# Nanobody mutations against a Pasteurellaceae endonuclease domain-containing protein

The nanobody covers a surface of helix, strand and adjoining loops on its target, an endonuclease domain-containing protein from Pasteurellaceae.

Target sequence, possibly a single domain: MRKKESPRLKKFAKKLRNEMTQEEYLLWQEIRRRQINGVRFLRQKVIGNYIVDFVSLEKKLIIELDGSQHSEQIEYDNKRTSFLKQQGFQVVRFWNSEVVYEMDMVLEILWNLTTTEE

Starting nanobody: QLQLVESGGGLVQAGGSLRLSCTASGSNIIMGWFRQGPGKEREFVASIGVYSGITYYVDSVKGRFTISRDNAKNTLYLQMNSLKSEDTAVYYCAALTIVDGRPVFHWGKGTRVTVSS

Computed backbone of the complex, before any changes:
């Protein structure tokens, strides 16, 4: 049972806003401060009913990091992606293992996705 | 599914040139060439960003190979000059797309390049 005014609930909400997974941290170090094509990314932005991992509003690009490749998680991710596309965003999703072991590929993809004509 | 059709492979003497082509059937964001020599694992050769135009090359081919792309024909090229016997390999065209938010690699069937001394 959750207590609305609990100090633990307030700490939990702050923790959710301020903490990153290790993989989110690794990617953030590479994209923060306009390092990719001069593009500004925001973290943990609310769009519709979803909190997205990273977004560039100027490029309409959302980046999502995913854990294990379970079939139920894949279906949920597809629904999430479809909704965000309907809101006008391009969504790219990376597995956590890609961020950890294939960061060069991740960054090359992001460089190309942020380099669009018009 | 994205289809990649390579051409241009063949037998050539050391010091010679070949131009490989790869035509893609649909949109993609990065194209490139990989090669697999006899008894070796597939290795990266060169890539080009479809939108950025930024190119990358493995060190062993820098100055000899040039990757380029014709946007109107959706066709990737690899101009290979000053060929050496160690360039002997099956060359694979690769393209990267985003499918339902996921990066997906697509591979051609390969075109054989044999460099004789």
């Amino acid at each position: 049972m959750r207590k609305k005014e609990s100090p633990r609930l307030k700490k939990f909400a702050k923790k959710l806003r301020n903490e990153m997974t290790q993989e989110e941290y690794l990617l953030w170090q590479e994209i923060r401060r306009r390092q990719i094509n001069g593009v500004r990314f925001l973290r943990q932005k609310v769009i519709g009913n979803y909190i997205v991992d990273f977004v560039s509003l100027e490029k309409k690009l959302i980046i999502e990091l995913d854990g294990s490749q379970h079939s139920e998680q894949i279906e949920y991710d597809n629904k999430r992606t479809s909704f965000l596309k309907q809101q006008g965003f391009q969504v790219v999703r990376f597995w956590n293992s890609e961020v950890v072991y294939e960061m060069d590929m991740v960054l090359e993809i992001l460089w190309n996705l942020t380099t669009t004509e018009e | 599914q994205l289809q990649l059709v390579e051409s241009g492979g063949g037998l050539v003497q050391a010091g010679g040139s070949l131009r490989l082509s790869c035509t893609a059937s649909g949109s993609n964001i990065i194209m490139g060439w990989f090669r697999q020599g006899p008894g070796k694992e597939r290795e990266f050769v060169a890539s080009i960003g479809v939108y950025s135009g930024i190119t990358y090359y493995v060190d062993s081919v820098k100055g000899r190979f040039t990757i380029s792309r014709d946007n109107a024909k959706n066709t990737l090229y690899l101009q290979m000059n000053s060929l050496k016997s160690e360039d002997t390999a099956v060359y694979y065209c690769a393209a990267l797309t985003i499918v339902d938010g996921r990066p997906v690699f697509h591979w051609g069937k390969g075109t054989r390049v044999t460099v004789s001394s």

All structures and binding effects here are computed, and none has been tested experimentally. Numbering runs sequentially along each chain, without an antibody scheme. Each mutant is made from the current lead, the best design so far.

## Arg102→His

Is binding better after Arg102→His in the binder's CDR3 loop?

Result: No, it is predicted to be far worse. Arginine forms a salt bridge with target Asp66 and lies against Arg93 and Trp95. With histidine, which is shorter and mostly neutral, the binder cannot be placed reliably.

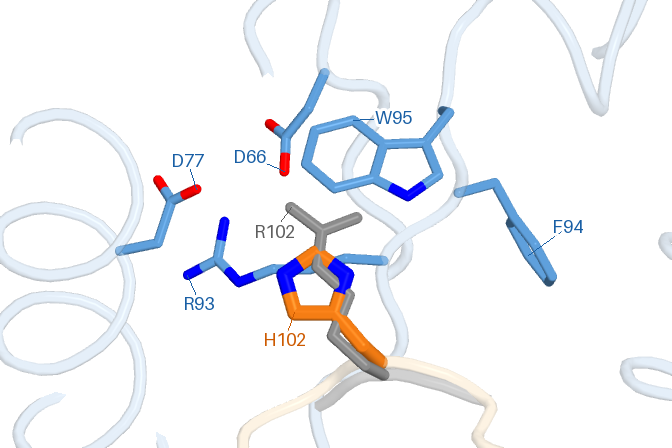
Arg102→His near target Asp66, Arg93 and Trp95, with the old side chain gray, the new one orange and target residues blue. These views use one predicted model apiece and draw its polar contacts as dashes; a bond that most other predictions lack is treated as absent in the text.

## Arg102→Lys

How would Arg102→Lys change the interaction?

Result: It would be expected to weaken it greatly. Lysine keeps the charge, yet no dependable binding arrangement emerges. The site probably needs arginine's reach and flat guanidinium group as well.

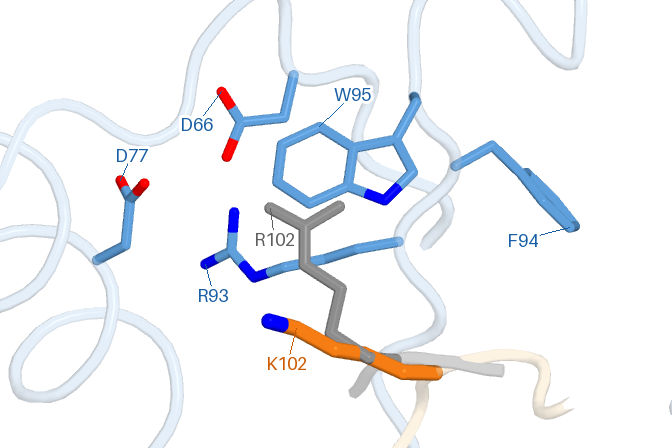
Arg102→Lys beside target Asp66, Arg93 and Trp95.

## Ile30→Met

What is the effect of Ile30→Met in CDR1?

Result: Negative, as modelled. Isoleucine rests against target Glu108 and Ile109. Its compact shape may suit this helix better than flexible methionine, though the mutant's placement is too uncertain to confirm that.

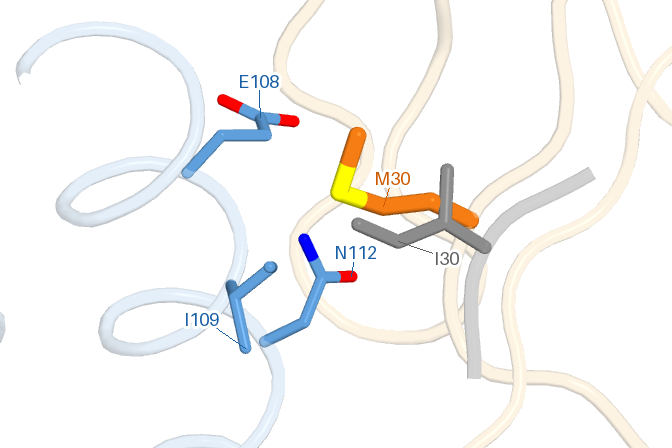
Ile30→Met with target Glu108, Ile109 and Asn112.

## Tyr56→His

Is Tyr56→His, just past CDR2, harmful or helpful?

Result: Neither, the prediction suggests. Tyrosine leans on target Glu108, whereas histidine only grazes it, and binder Ser47 loses its hydrogen bond to that glutamate. Neither contact seems decisive, and the starting design remains the current lead.

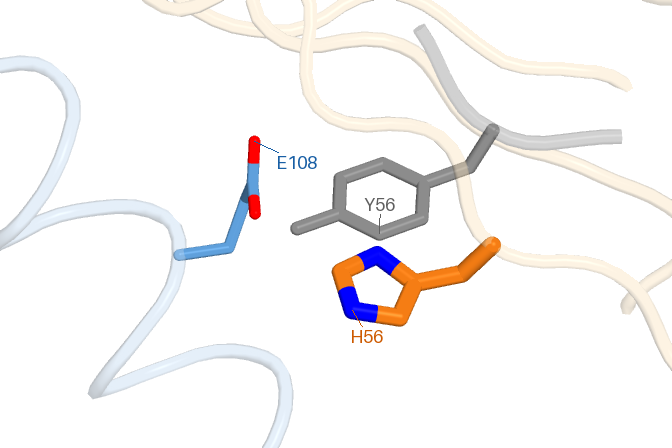
Tyr56→His beside target Glu108.

## Ile54→Arg

Is the CDR2 mutant Ile54→Arg a stronger or weaker binder than the current lead?

Result: Stronger, by prediction, and it becomes the current lead. Arginine keeps isoleucine's contact with target Trp111 and adds packing and a salt bridge with Glu108. Binder Tyr56 replaces Ser47 as a hydrogen-bond partner of that glutamate, while binder Ser52 leaves target Thr115. A long, positive side chain plausibly serves both the aromatic and the acidic neighbor.

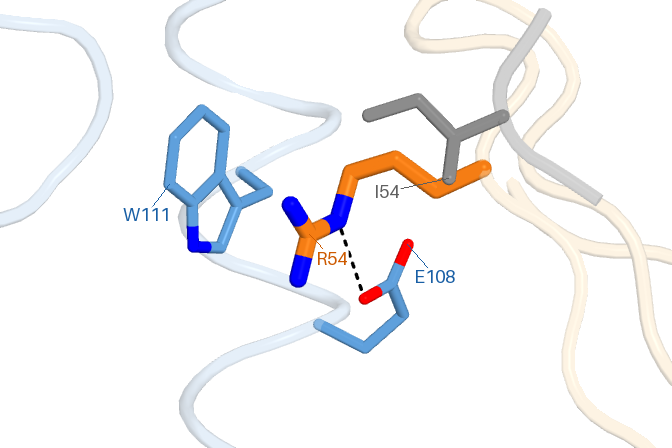
Ile54→Arg with target Glu108 and Trp111.

## Ser52→Thr

Is binding better after Ser52→Thr in CDR2, or not?

Result: Not better; predicted binding is about unchanged, so serine stays. Threonine retains the hydrogen bond to target Glu108 and the backbone bond to Asn112, trading serine's other Asn112 bond for packing against Trp111 and Asn112. The shared hydroxyl may explain the tolerance.

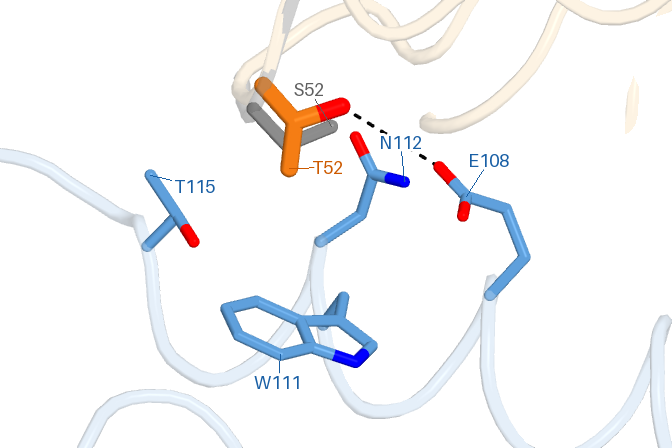
Ser52→Thr among target Glu108, Trp111, Asn112 and Thr115.

## Gly49→Glu

How would Gly49→Glu in CDR2 change the interaction?

Result: It would weaken it sharply, according to the prediction. Glycine only skims target Glu108 and Asn112, and the mutant has no trustworthy placement. Crowding is a likely cause, perhaps compounded by repulsion between the two glutamates.

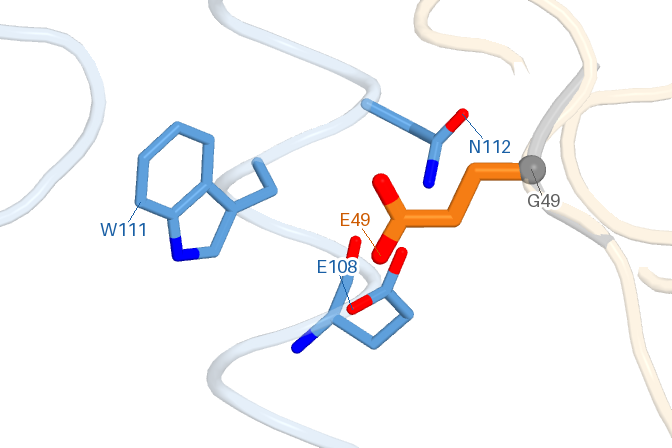
Gly49→Glu laid onto the earlier design's pose, with target Glu108, Trp111 and Asn112.

## Ser52→Met

What does Ser52→Met mean for binding?

Result: Negative, as computed. Methionine lies against target Glu108 and Trp111 and makes a backbone hydrogen bond to Glu108, but serine's hydroxyl is gone. Binder positions 50 and 52 both lose their bonds to target Asn112, and CDR1 contacts shift, suggesting that the longer side chain displaces the binder.

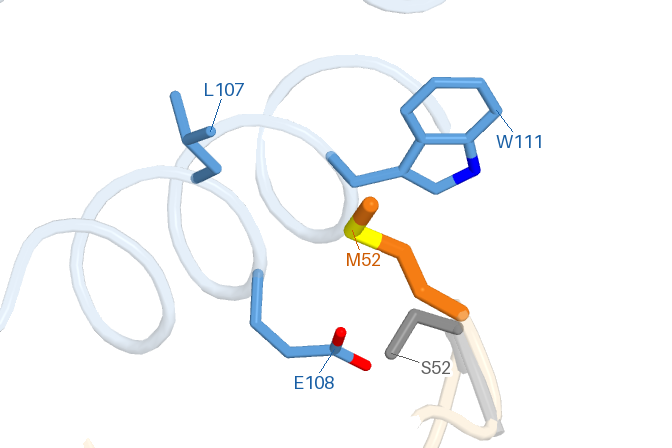
Ser52→Met with target Leu107, Glu108 and Trp111, the old binder laid onto the new pose.

## Tyr51→Arg

Is Tyr51→Arg in CDR2 harmful or helpful?

Result: Helpful, the prediction suggests, and it joins Arg54 in the current lead. Tyrosine touches target Thr115 and Glu117 and makes a backbone hydrogen bond to Asn112. Arginine forms a salt bridge with Glu117, rests against Asn112 and Thr115, and hydrogen-bonds to both their backbones. Contacts elsewhere also rearrange, with binder Tyr56 reaching target Asp104 and binder Leu96 reaching target Met105, so the gain need not come from the new charge.

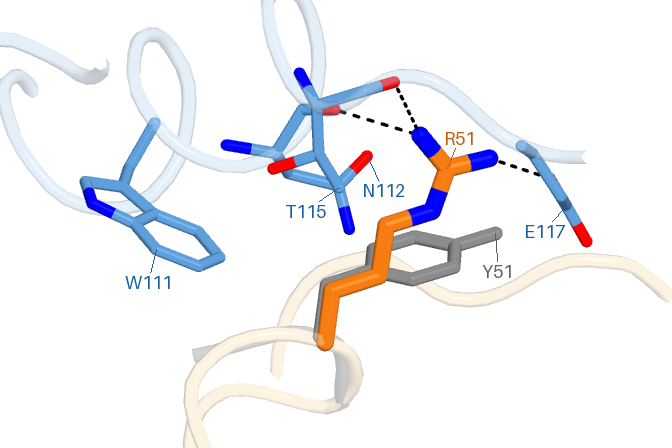
Tyr51→Arg with target Asn112, Thr115 and Glu117, the old binder laid onto the new pose.

## Arg51→Thr

Is the Arg51→Thr mutant stronger or weaker than the current lead?

Result: Neither; it is predicted to be about on par, and arginine stays. Threonine still touches target Asn112 and Thr115 but gives up the salt bridge and hydrogen bonds. Those may matter little, or new CDR3 contacts with target Met105 and Ile109 may compensate.

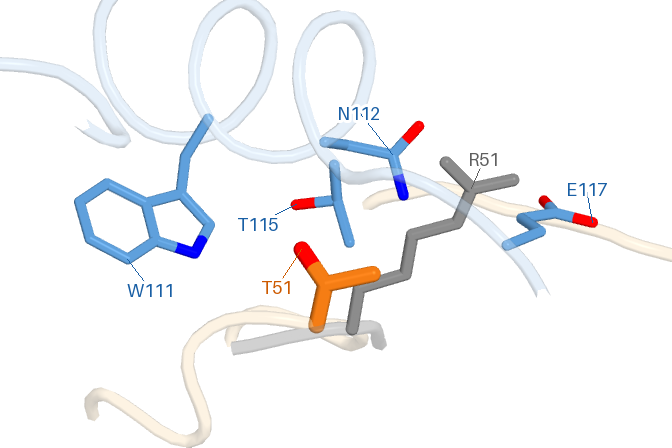
Arg51→Thr near target Asn112, Thr115 and Glu117.

## Ile98→Leu

Is binding better after Ile98→Leu in CDR3?

Result: Better, yes, as modelled, and the mutation is carried forward. Isoleucine hardly reaches target Val92 and Ile109, whereas leucine settles against Val92 and Leu113. Binder Pro103 also gains contact with target Met105. Branching one carbon farther out seems to fit this hydrophobic patch between strand and helix.

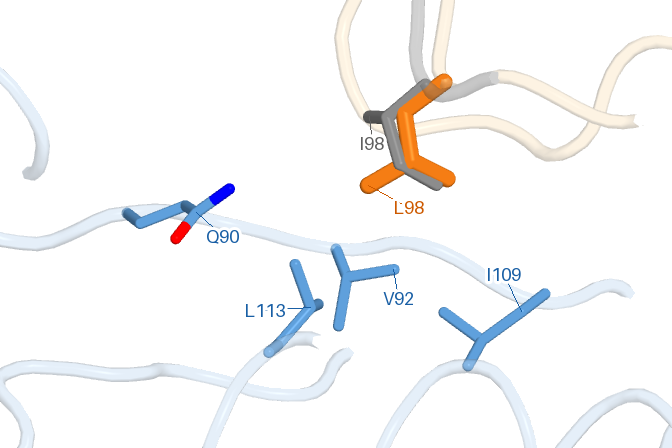
Ile98→Leu among target Gln90, Val92, Ile109 and Leu113.

## Phe105→Trp

How would Phe105→Trp in the binder's CDR3 change the interaction?

Result: It would be expected to strengthen it, and this mutant becomes the current lead. Phenylalanine sits against target Met105, while the larger tryptophan only brushes it. The contacts do not explain the gain.

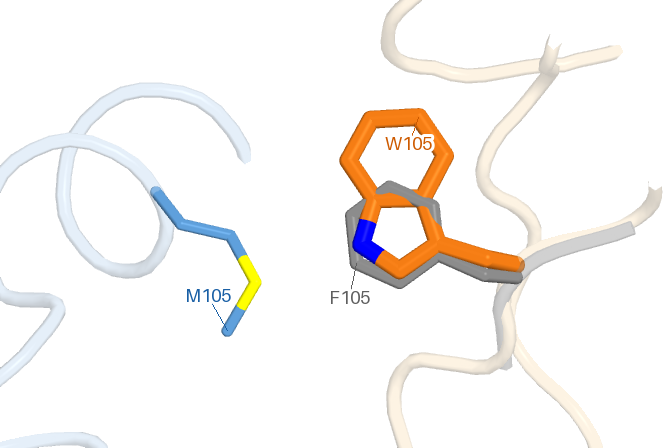
Binder Phe105→Trp beside target Met105.

## Ser52→Gly

What is the effect of Ser52→Gly?

Result: Negative, by prediction. In the current lead, serine hydrogen-bonds to target Glu108 and touches Trp111. Glycine loses the bond and makes only glancing contacts. Together with the threonine and methionine mutants, this suggests a preference for a small side chain bearing a hydroxyl.

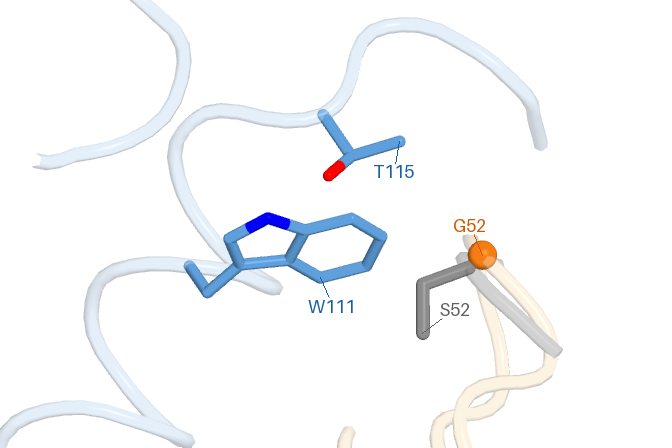
Ser52→Gly with target Trp111 and Thr115, the old binder laid onto the new pose.

## Val50→Trp

Is Val50→Trp in CDR2 harmful or helpful?

Result: Apparently neither, as computed, so valine stays. Neither residue holds a lasting contact with the target, which may be why the extra bulk makes little difference.

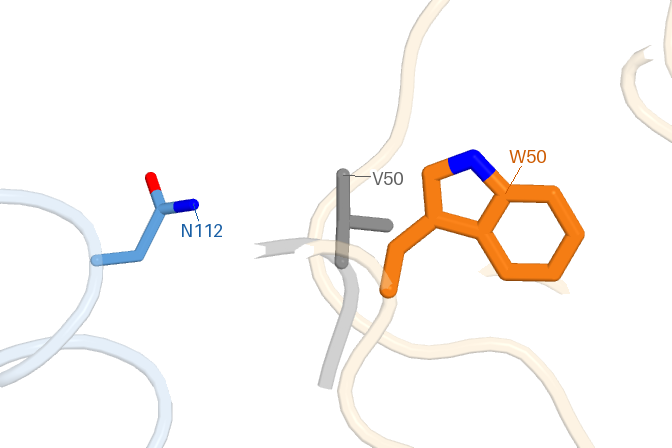
Val50→Trp with target Asn112.

## Gly49→Leu

Is the Gly49→Leu mutant stronger or weaker than the current lead?

Result: Far weaker, in the prediction. Leucine presses on target Glu108, which glycine only grazes. Binder Arg51 loses its hydrogen bonds to the target backbone, and binder Ser52 loses its bond to target Glu108. Since charged and nonpolar replacements both fare badly, lack of room is the likely common cause.

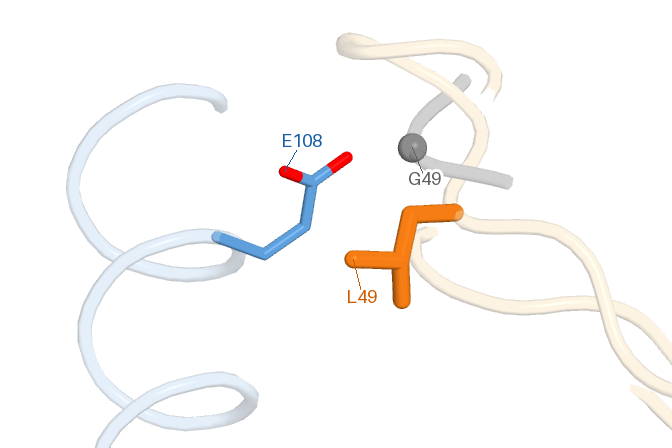
Gly49→Leu beside target Glu108.

## Arg51→Leu

Is binding better after Arg51→Leu, or not?

Result: Not better; it is predicted to be about the same, and arginine stays. Like threonine, leucine keeps the packing against target Asn112 and Thr115 without the hydrogen bonds or the salt bridge to Glu117. That shared packing, or relief from tyrosine's ring, may matter more than charge.

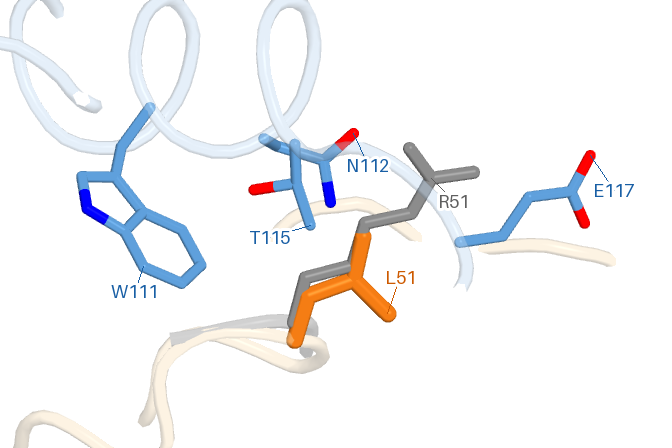
Arg51→Leu near target Asn112, Thr115 and Glu117.

## The overall lead and the target's preferences

The best design combines Tyr51→Arg, Ile54→Arg, Ile98→Leu and Phe105→Trp. It has a confidently modelled interface and is predicted to bind far better than the start.

Final nanobody: QLQLVESGGGLVQAGGSLRLSCTASGSNIIMGWFRQGPGKEREFVASIGVRSGRTYYVDSVKGRFTISRDNAKNTLYLQMNSLKSEDTAVYYCAALTLVDGRPVWHWGKGTRVTVSS

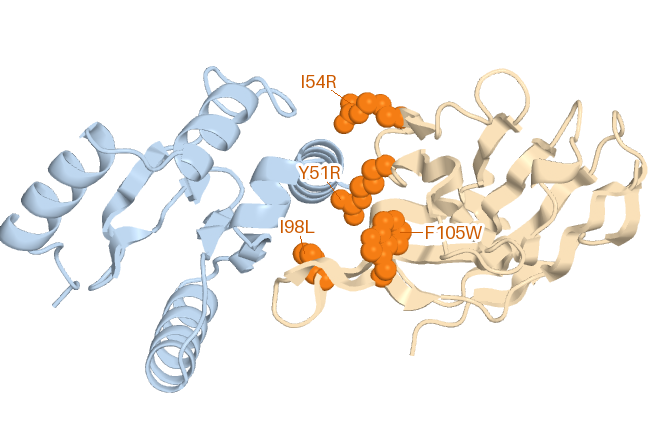
The whole final complex, with the target pale blue, the binder pale orange and side chains that differ from the start as orange spheres.

In CDR3, the predictions favor Arg102 against target Asp66 and Trp95, next to a backbone hydrogen bond between binder Gly101 and target Arg93. Binder Leu96, Leu98 and Pro103 cover the hydrophobic patch formed by target Val92, Phe94, Met105, Ile109 and Leu113. Tryptophan is preferred to phenylalanine at binder position 105, for reasons that remain unclear.

Along the target helix, they favor binder Ile30, a small hydroxyl-bearing residue at 52, and Arg54 spanning target Glu108 and Trp111. Binder position 51 accepts arginine, threonine or leucine, while 50 and 56 tolerate the one replacement tried at each. They disfavor methionine at 30, tyrosine at 51, and methionine or glycine at 52. The largest predicted losses come from adding bulk at binder Gly49 or replacing Arg102, even with lysine.